# Fitting a nanobody to a tail protein

A lone tryptophan sits in a loop near the end of the target, a tail protein, just past a helix that carries several acidic side chains. A script made substitutions in a nanobody against this protein, and each trial was compared with the best version up to that point, the working design. All structures and effects on binding were computed with a model, and none was measured.

Target sequence: MSKTSEPIALSAPIKRGDTEITEIVLRKPASGELRGLKLTDLLNGDVSATIRLVPRISQPSLTEQEVAAMDPADLYDCADEIAGFLSWKRVKALESQEA

Starting nanobody: EVQLVESGGGLVQPGGSLRLSCAASGRTSSIKVMAWYRQAPGKGRELVAGILRNGDTAYADSVKGRFTISRDNAKNTLYLQMNSLRPEDTAVYYCAAGVSYRLAINPEDESAWNYWGQGTLVTVSS

This is the structural model for those sequences.
Amino acid sequence: MSKTSEPIALSAPIKRGDTEITEIVLRKPASGELRGLKLTDLLNGDVSATIRLVPRISQPSLTEQEVAAMDPADLYDCADEIAGFLSWKRVKALESQEA
Amino acid sequence: EVQLVESGGGLVQPGGSLRLSCAASGRTSSIKVMAWYRQAPGKGRELVAGILRNGDTAYADSVKGRFTISRDNAKNTLYLQMNSLRPEDTAVYYCAAGVSYRLAINPEDESAWNYWGQGTLVTVSS
Repeated sequence: MSKTSEPIALSAPIKRGDTEITEIVLRKPASGELRGLKLTDLLNGDVSATIRLVPRISQPSLTEQEVAAMDPADLYDCADEIAGFLSWKRVKALESQEA
Repeated sequence: EVQLVESGGGLVQPGGSLRLSCAASGRTSSIKVMAWYRQAPGKGRELVAGILRNGDTAYADSVKGRFTISRDNAKNTLYLQMNSLRPEDTAVYYCAAGVSYRLAINPEDESAWNYWGQGTLVTVSS
């Protein structure tokens, strides 16, 4: 099973007709699901990259238009969870430790 | 608001072991990253080990294989198991916590950490 985030409670629910989505879960993407995106953009919380990735990994599945319309605070929560999936590697500020 | 309280420091002989604890209280659900730092006399703070809420860990090269960071989510407590201690491990050890996973990109930026404990002294001496 792929790793998933804790539930992300949306401060601005996403409406679908008479219903609404009030929380989502993101799953850890496989490397192939990151095609077309740059890892540095995702780690830095790039808005465009986040809007493109979230539809691929959200539960329930969101459309790109729904993600693009999210409250920015909710989008930031998504971007932060994505950063948590993509790394904690050895401290990068000391890259010379391998030189 | 989050409060961090370290314990478990003390005097130990070289080659010995200690286990440090950091009890977190308050709004702990916001914490995404926790870490241990240490500060030897006359030196700056240095990152020892970190752990993300998602379970991923990182270690400074000087402690790899000797120290283990872990977390008990039910108790909101961070641990550092320190084995094969050396005199150069002598320092005040600090617990730190952050609310964003992006801290893991540059964890040595002390200003990015949201909460700090008061520290616990570890002395490794014959």

Residues are numbered sequentially along each chain, not by an antibody scheme. The starting nanobody could not be placed reliably on the target.

Trial 1. Under D56R/R102K, predicted affinity moved downward. The substitutions reversed a charge in the binder's CDR2 loop and exchanged one basic residue for another in CDR3. Neither version had a dependable binding position, so no contacts could explain the decline.

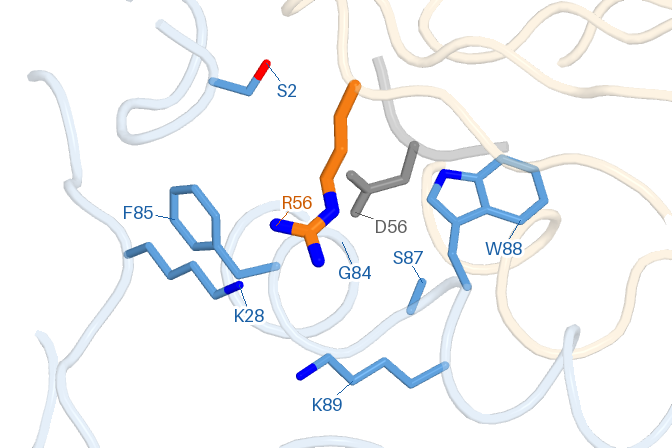
D56R is shown with target Ser87, Trp88 and Lys89, with the old side chain in gray, the new one in orange and target residues in blue. These views use one predicted model apiece and draw its polar contacts as dashes; a bond that most other predictions lack is treated as absent in the text.

Trial 2. Y101L/R102L seemed to hurt predicted binding. Two leucines replaced an aromatic ring and a positive charge in CDR3. The placement remained uncertain, and the effects of the two substitutions could not be separated. The starting sequence remained the working design.

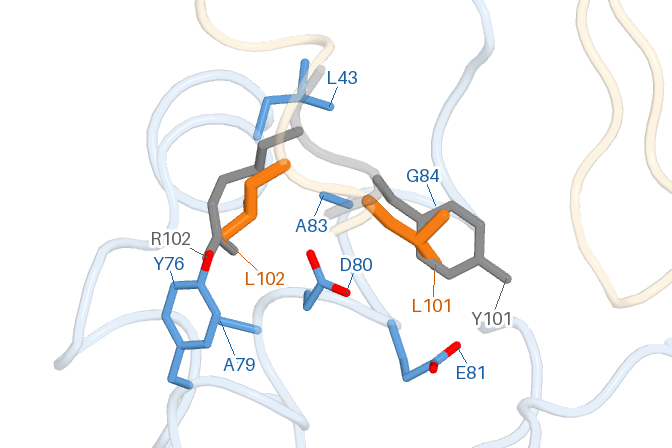
Y101L/R102L is shown with target Tyr76, Asp80, Glu81 and Ala83.

Trial 3. With G50A/L52K in place, predicted binding rose sharply. The nanobody now had a defined position, with both new CDR2 side chains resting against target Trp88. Binder Lys52 also formed hydrogen bonds to target Ser87 and to the backbone of Gly84 and Ser87. Lysine plausibly suited this spot because its carbon chain can lie along a ring while its amine reaches oxygens exposed at the end of a helix. The gain belonged to the pair, and both entered the working design.

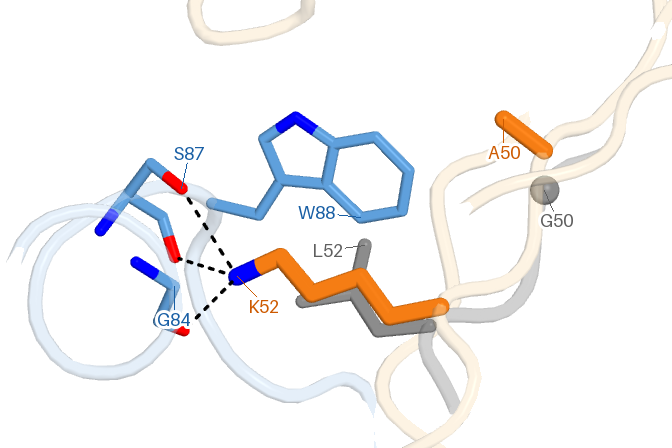
G50A/L52K is shown with target Gly84, Ser87 and Trp88.

Trial 4. The P107E variant's modelled grip was far looser than before. Pro107 in CDR3 had leaned on target Trp88, whereas glutamate found no lasting partner. The binder shifted, bringing its Ile105 against Trp88 but losing the hydrogen bonds from its Lys52 to target Ser87 and from its Ala104 backbone to Trp88. A compact, nonpolar proline probably made a better neighbour for the tryptophan, and may also have braced the loop.

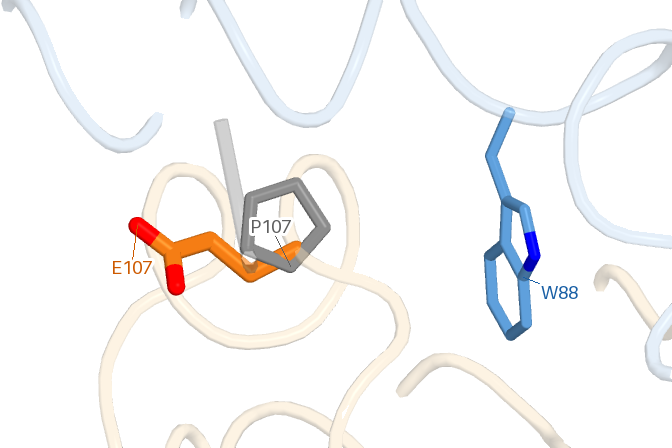
P107E is shown with target Trp88.

Trial 5. Under I51M/S100G, computed affinity dropped steeply. Position 51 in CDR2 only grazed target Trp88 with either side chain. In CDR3, however, glycine removed the hydroxyl through which Ser100 had bonded to target Asp80. The binder moved, and its Tyr101 lost contact with target Ala83. The missing bond and a floppier loop were likely causes, though methionine may have contributed.

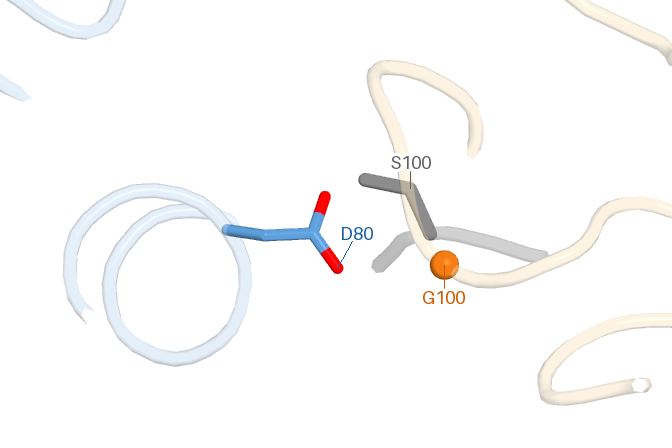
S100G is shown with target Asp80, with the earlier binder superimposed on the new pose.

Trial 6. K52V appeared to hurt binding badly in the prediction. Lys52 had touched target Gly84, Ser87 and Trp88, and with valine the nanobody no longer had a reliable position. Valine is short and its side chain cannot donate hydrogen bonds, which suggested that the reach and amine of lysine mattered.

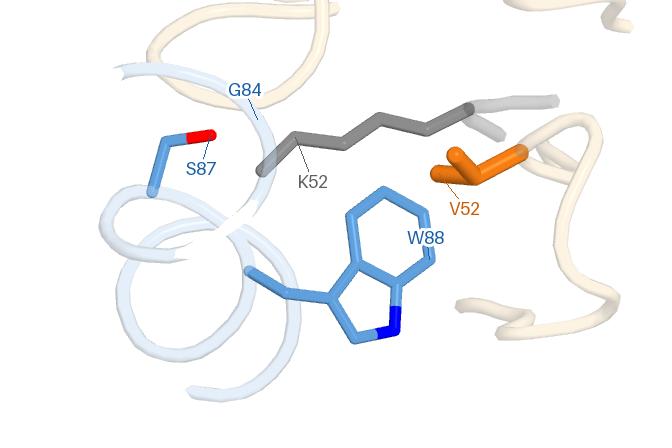
K52V is shown with target Gly84, Ser87 and Trp88.

Trial 7. With I51V/S100I in place, predicted binding fell. Binder position 51 again stayed at the fringe of target Trp88. Ile100 merely brushed target Tyr76 and Asp80, without serine's hydrogen bond, and binder Tyr101 came away from target Ala83. Nonpolar bulk seemed a poor replacement for the hydroxyl, although the change at position 51 again clouded the comparison.

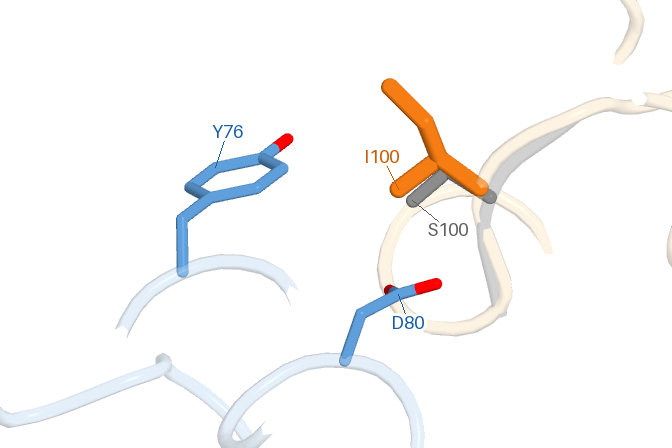
S100I is shown with target Tyr76 and Asp80.

Trial 8. The K32N variant's predicted hold on the target was much weaker. Lys32 in CDR1 had formed salt bridges with target Asp80 and Glu81, while the shorter, neutral asparagine managed only a hydrogen bond to Asp80. The binder shifted, and a new bond from its Arg102 to target Tyr76 did not make up the loss. The acidic pair apparently called for a positive charge.

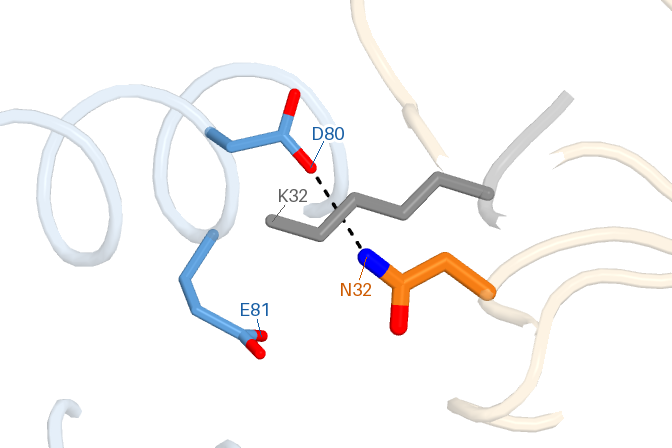
K32N is shown with target Asp80 and Glu81.

Trial 9. Under N54G/A58K, predicted affinity moved upward. In CDR2, Lys58 kept alanine's contact with target Trp88 and extended to Val91. Position 54 stayed peripheral, skimming target Gly84 before and Lys3 afterwards, while binder Asp56 gained a salt bridge to target Lys89. The longer side chain may have helped, or glycine may have let the loop settle differently. Both substitutions joined the working design.

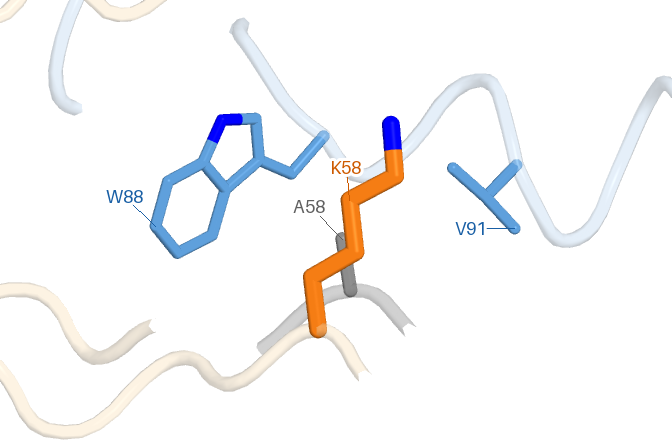
A58K is shown with target Trp88 and Val91.

Trial 10. S100D looked very harmful to modelled binding. Aspartate formed a hydrogen bond with target Tyr76, and the backbone of binder Ile105 gained one to target Trp88. But a negative charge now sat beside target Asp80, where serine had offered a hydrogen bond, and binder Asp56 lost its bridge to target Lys89. Repulsion and the lost bonds probably outweighed the new contacts.

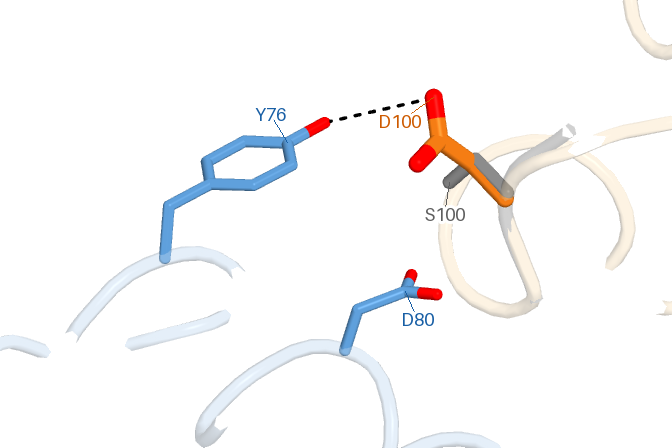
S100D is shown with target Tyr76 and Asp80.

Trial 11. With R102L in place, computed binding rose. Leucine gave up arginine's hydrogen bond to the backbone of target Asn44, but kept the packing against Gly45, Tyr76, Asp80 and Ala83 and added Ala79. Its backbone still bonded to Asp80, and binder Ser100 gained a hydrogen bond to target Tyr76. A patch lined with alanines and a tyrosine plausibly preferred a nonpolar occupant. R102L was carried forward, although it had been part of a losing pair on the starting sequence in trial 2.

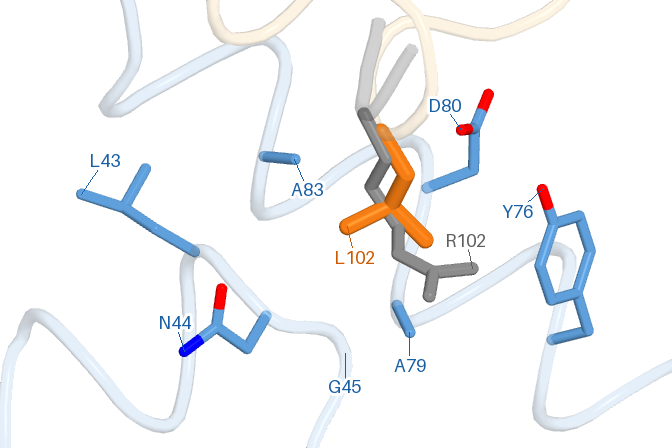
R102L is shown with target Asn44, Gly45, Tyr76, Ala79, Asp80 and Ala83.

Trial 12. The K32N/K52Q variant's grip was predicted to be far looser. Neutral amides replaced the lysine facing target Asp80 and Glu81 and the one beside Ser87 and Trp88, and no trustworthy placement remained. Together with trials 6 and 8, this suggested that both lysines were anchors that polarity alone could not replace.

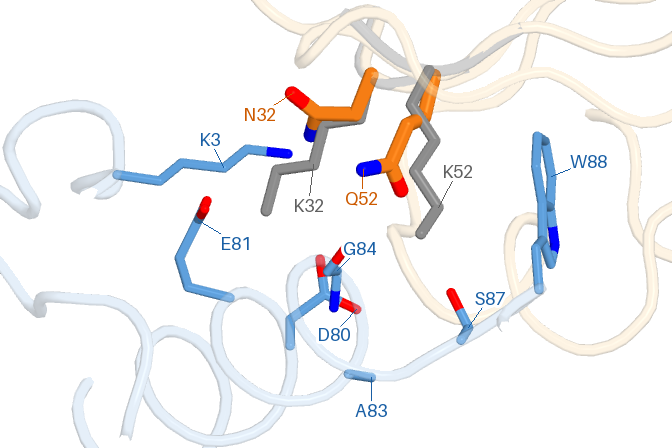
K32N/K52Q is shown with target Asp80, Glu81, Ser87 and Trp88, with the variant superimposed on the earlier design's pose.

Trial 13. Under Y101L, expected affinity declined. Leucine preserved this CDR3 position's backbone hydrogen bond to target Asp80 and its packing against Asp80, Glu81 and Gly84, but did not reach Ala83. The broader tyrosine ring probably covered the helix more fully.

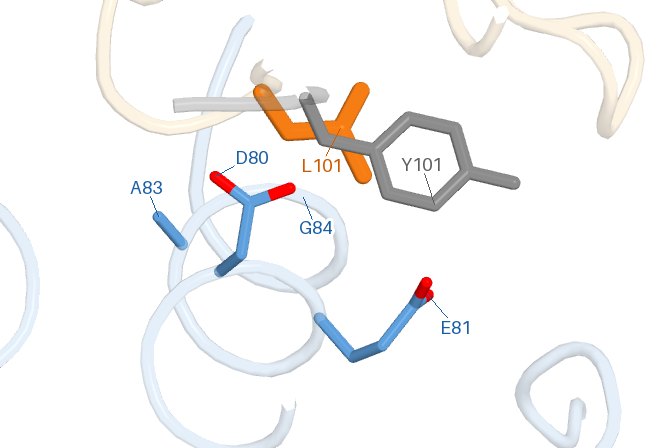
Y101L is shown with target Asp80, Glu81, Ala83 and Gly84.

Trial 14. K52L/L102R seemed to damage predicted binding severely. Restoring these two starting residues removed the amine that bonded to target Gly84 and Ser87, along with the leucine lying against Ala79 and Ala83. The variant could not be positioned with confidence, so its contacts offered no way to divide the blame.

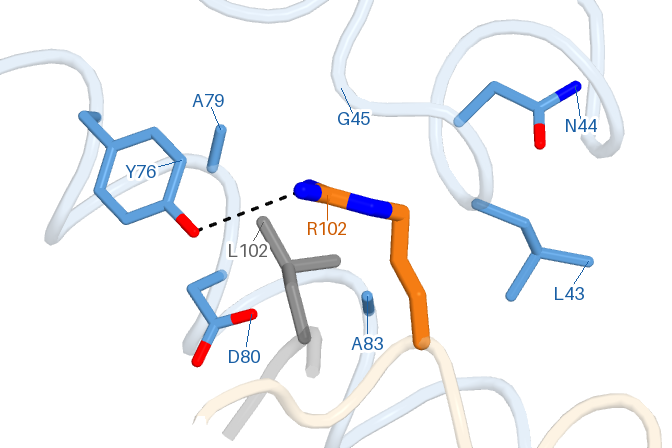
L102R is shown with target Gly45, Tyr76, Ala79 and Ala83.

Trial 15. With K52L/N114D in place, modelled binding fell sharply. Leu52 still lay against target Trp88 but made none of lysine's hydrogen bonds to Gly84 and Ser87, and binder Arg53 lost touch with target Glu6. Position 114 in CDR3 had no stable contact in either form. An indirect effect from it was possible, but the likelier lesson was that packing alone was not enough at position 52.

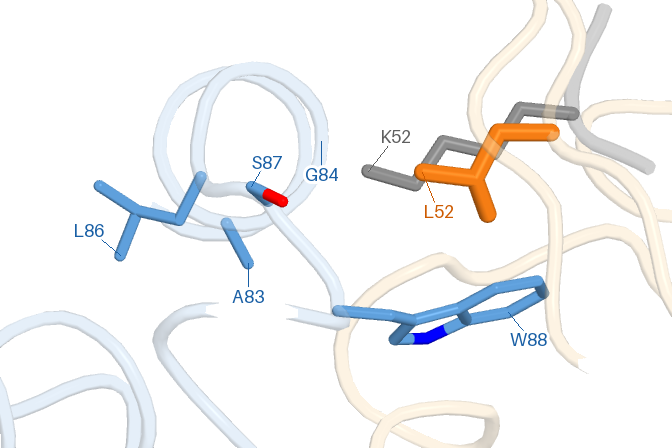
K52L is shown with target Gly84, Ser87 and Trp88.

Trial 16. The L102H variant's computed grip was much looser than before. Histidine gained a hydrogen bond to the backbone of target Ala79 and stayed against Ala79, Asp80 and Ala83. However, it lost Gly45 and Tyr76, and binder Ser100 no longer bonded to that tyrosine. Leucine and arginine had both reached those two target residues, so the rigid ring may have been a poor shape for spanning the patch.

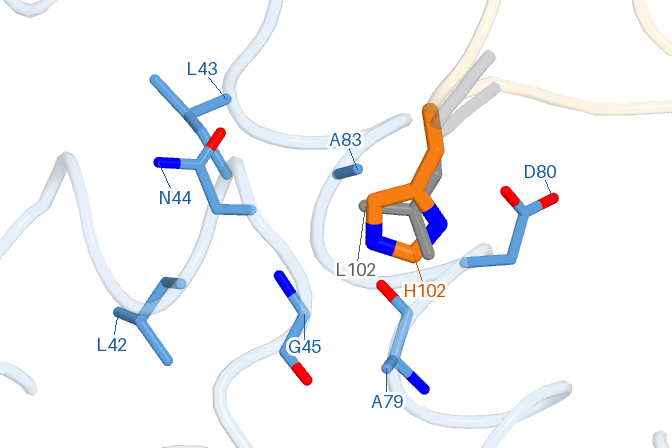
L102H is shown with target Gly45, Ala79, Asp80 and Ala83.

The best design overall came from trial 11 and carried G50A/L52K/N54G/A58K/R102L. It was predicted to bind far better than the start, with a confidently modelled interface.

Final nanobody: EVQLVESGGGLVQPGGSLRLSCAASGRTSSIKVMAWYRQAPGKGRELVAAIKRGGDTKYADSVKGRFTISRDNAKNTLYLQMNSLRPEDTAVYYCAAGVSYLLAINPEDESAWNYWGQGTLVTVSS

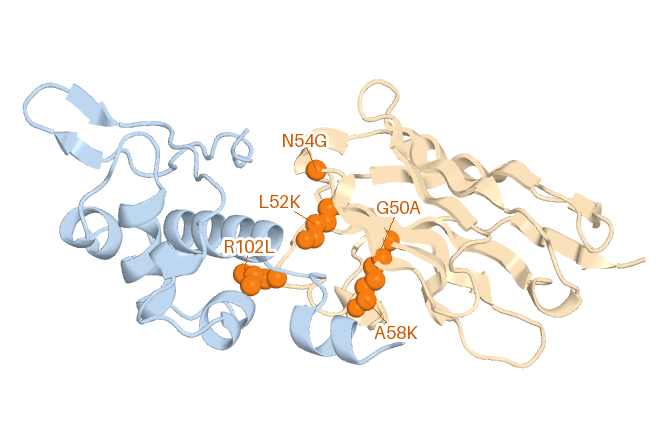
The final complex is shown with the target in pale blue, the binder in pale orange and the side chains changed by G50A/L52K/N54G/A58K/R102L as orange spheres.

The predictions favored a binder that surrounded target Trp88. Binder Val33, Ala50, Lys52, Lys58 and Pro107 packed around it, and the backbone of Ala104 added a hydrogen bond. Position 52 did best with lysine, which combined that packing with bonds to target Gly84 and Ser87. Nearby, binder Asp56 paired with target Lys3 and Lys89.

Along the target's acidic helix, the predictions favored a positive charge at binder position 32 for Asp80 and Glu81, and a small hydrogen bond donor at 100 for Tyr76 and Asp80. They also preferred a broad aromatic ring at 101, and leucine at 102 over the target patch around Ala79 and Ala83. They argued against neutral replacements for binder Lys32 or Lys52, histidine at 102, and acidic side chains at 100 or 107.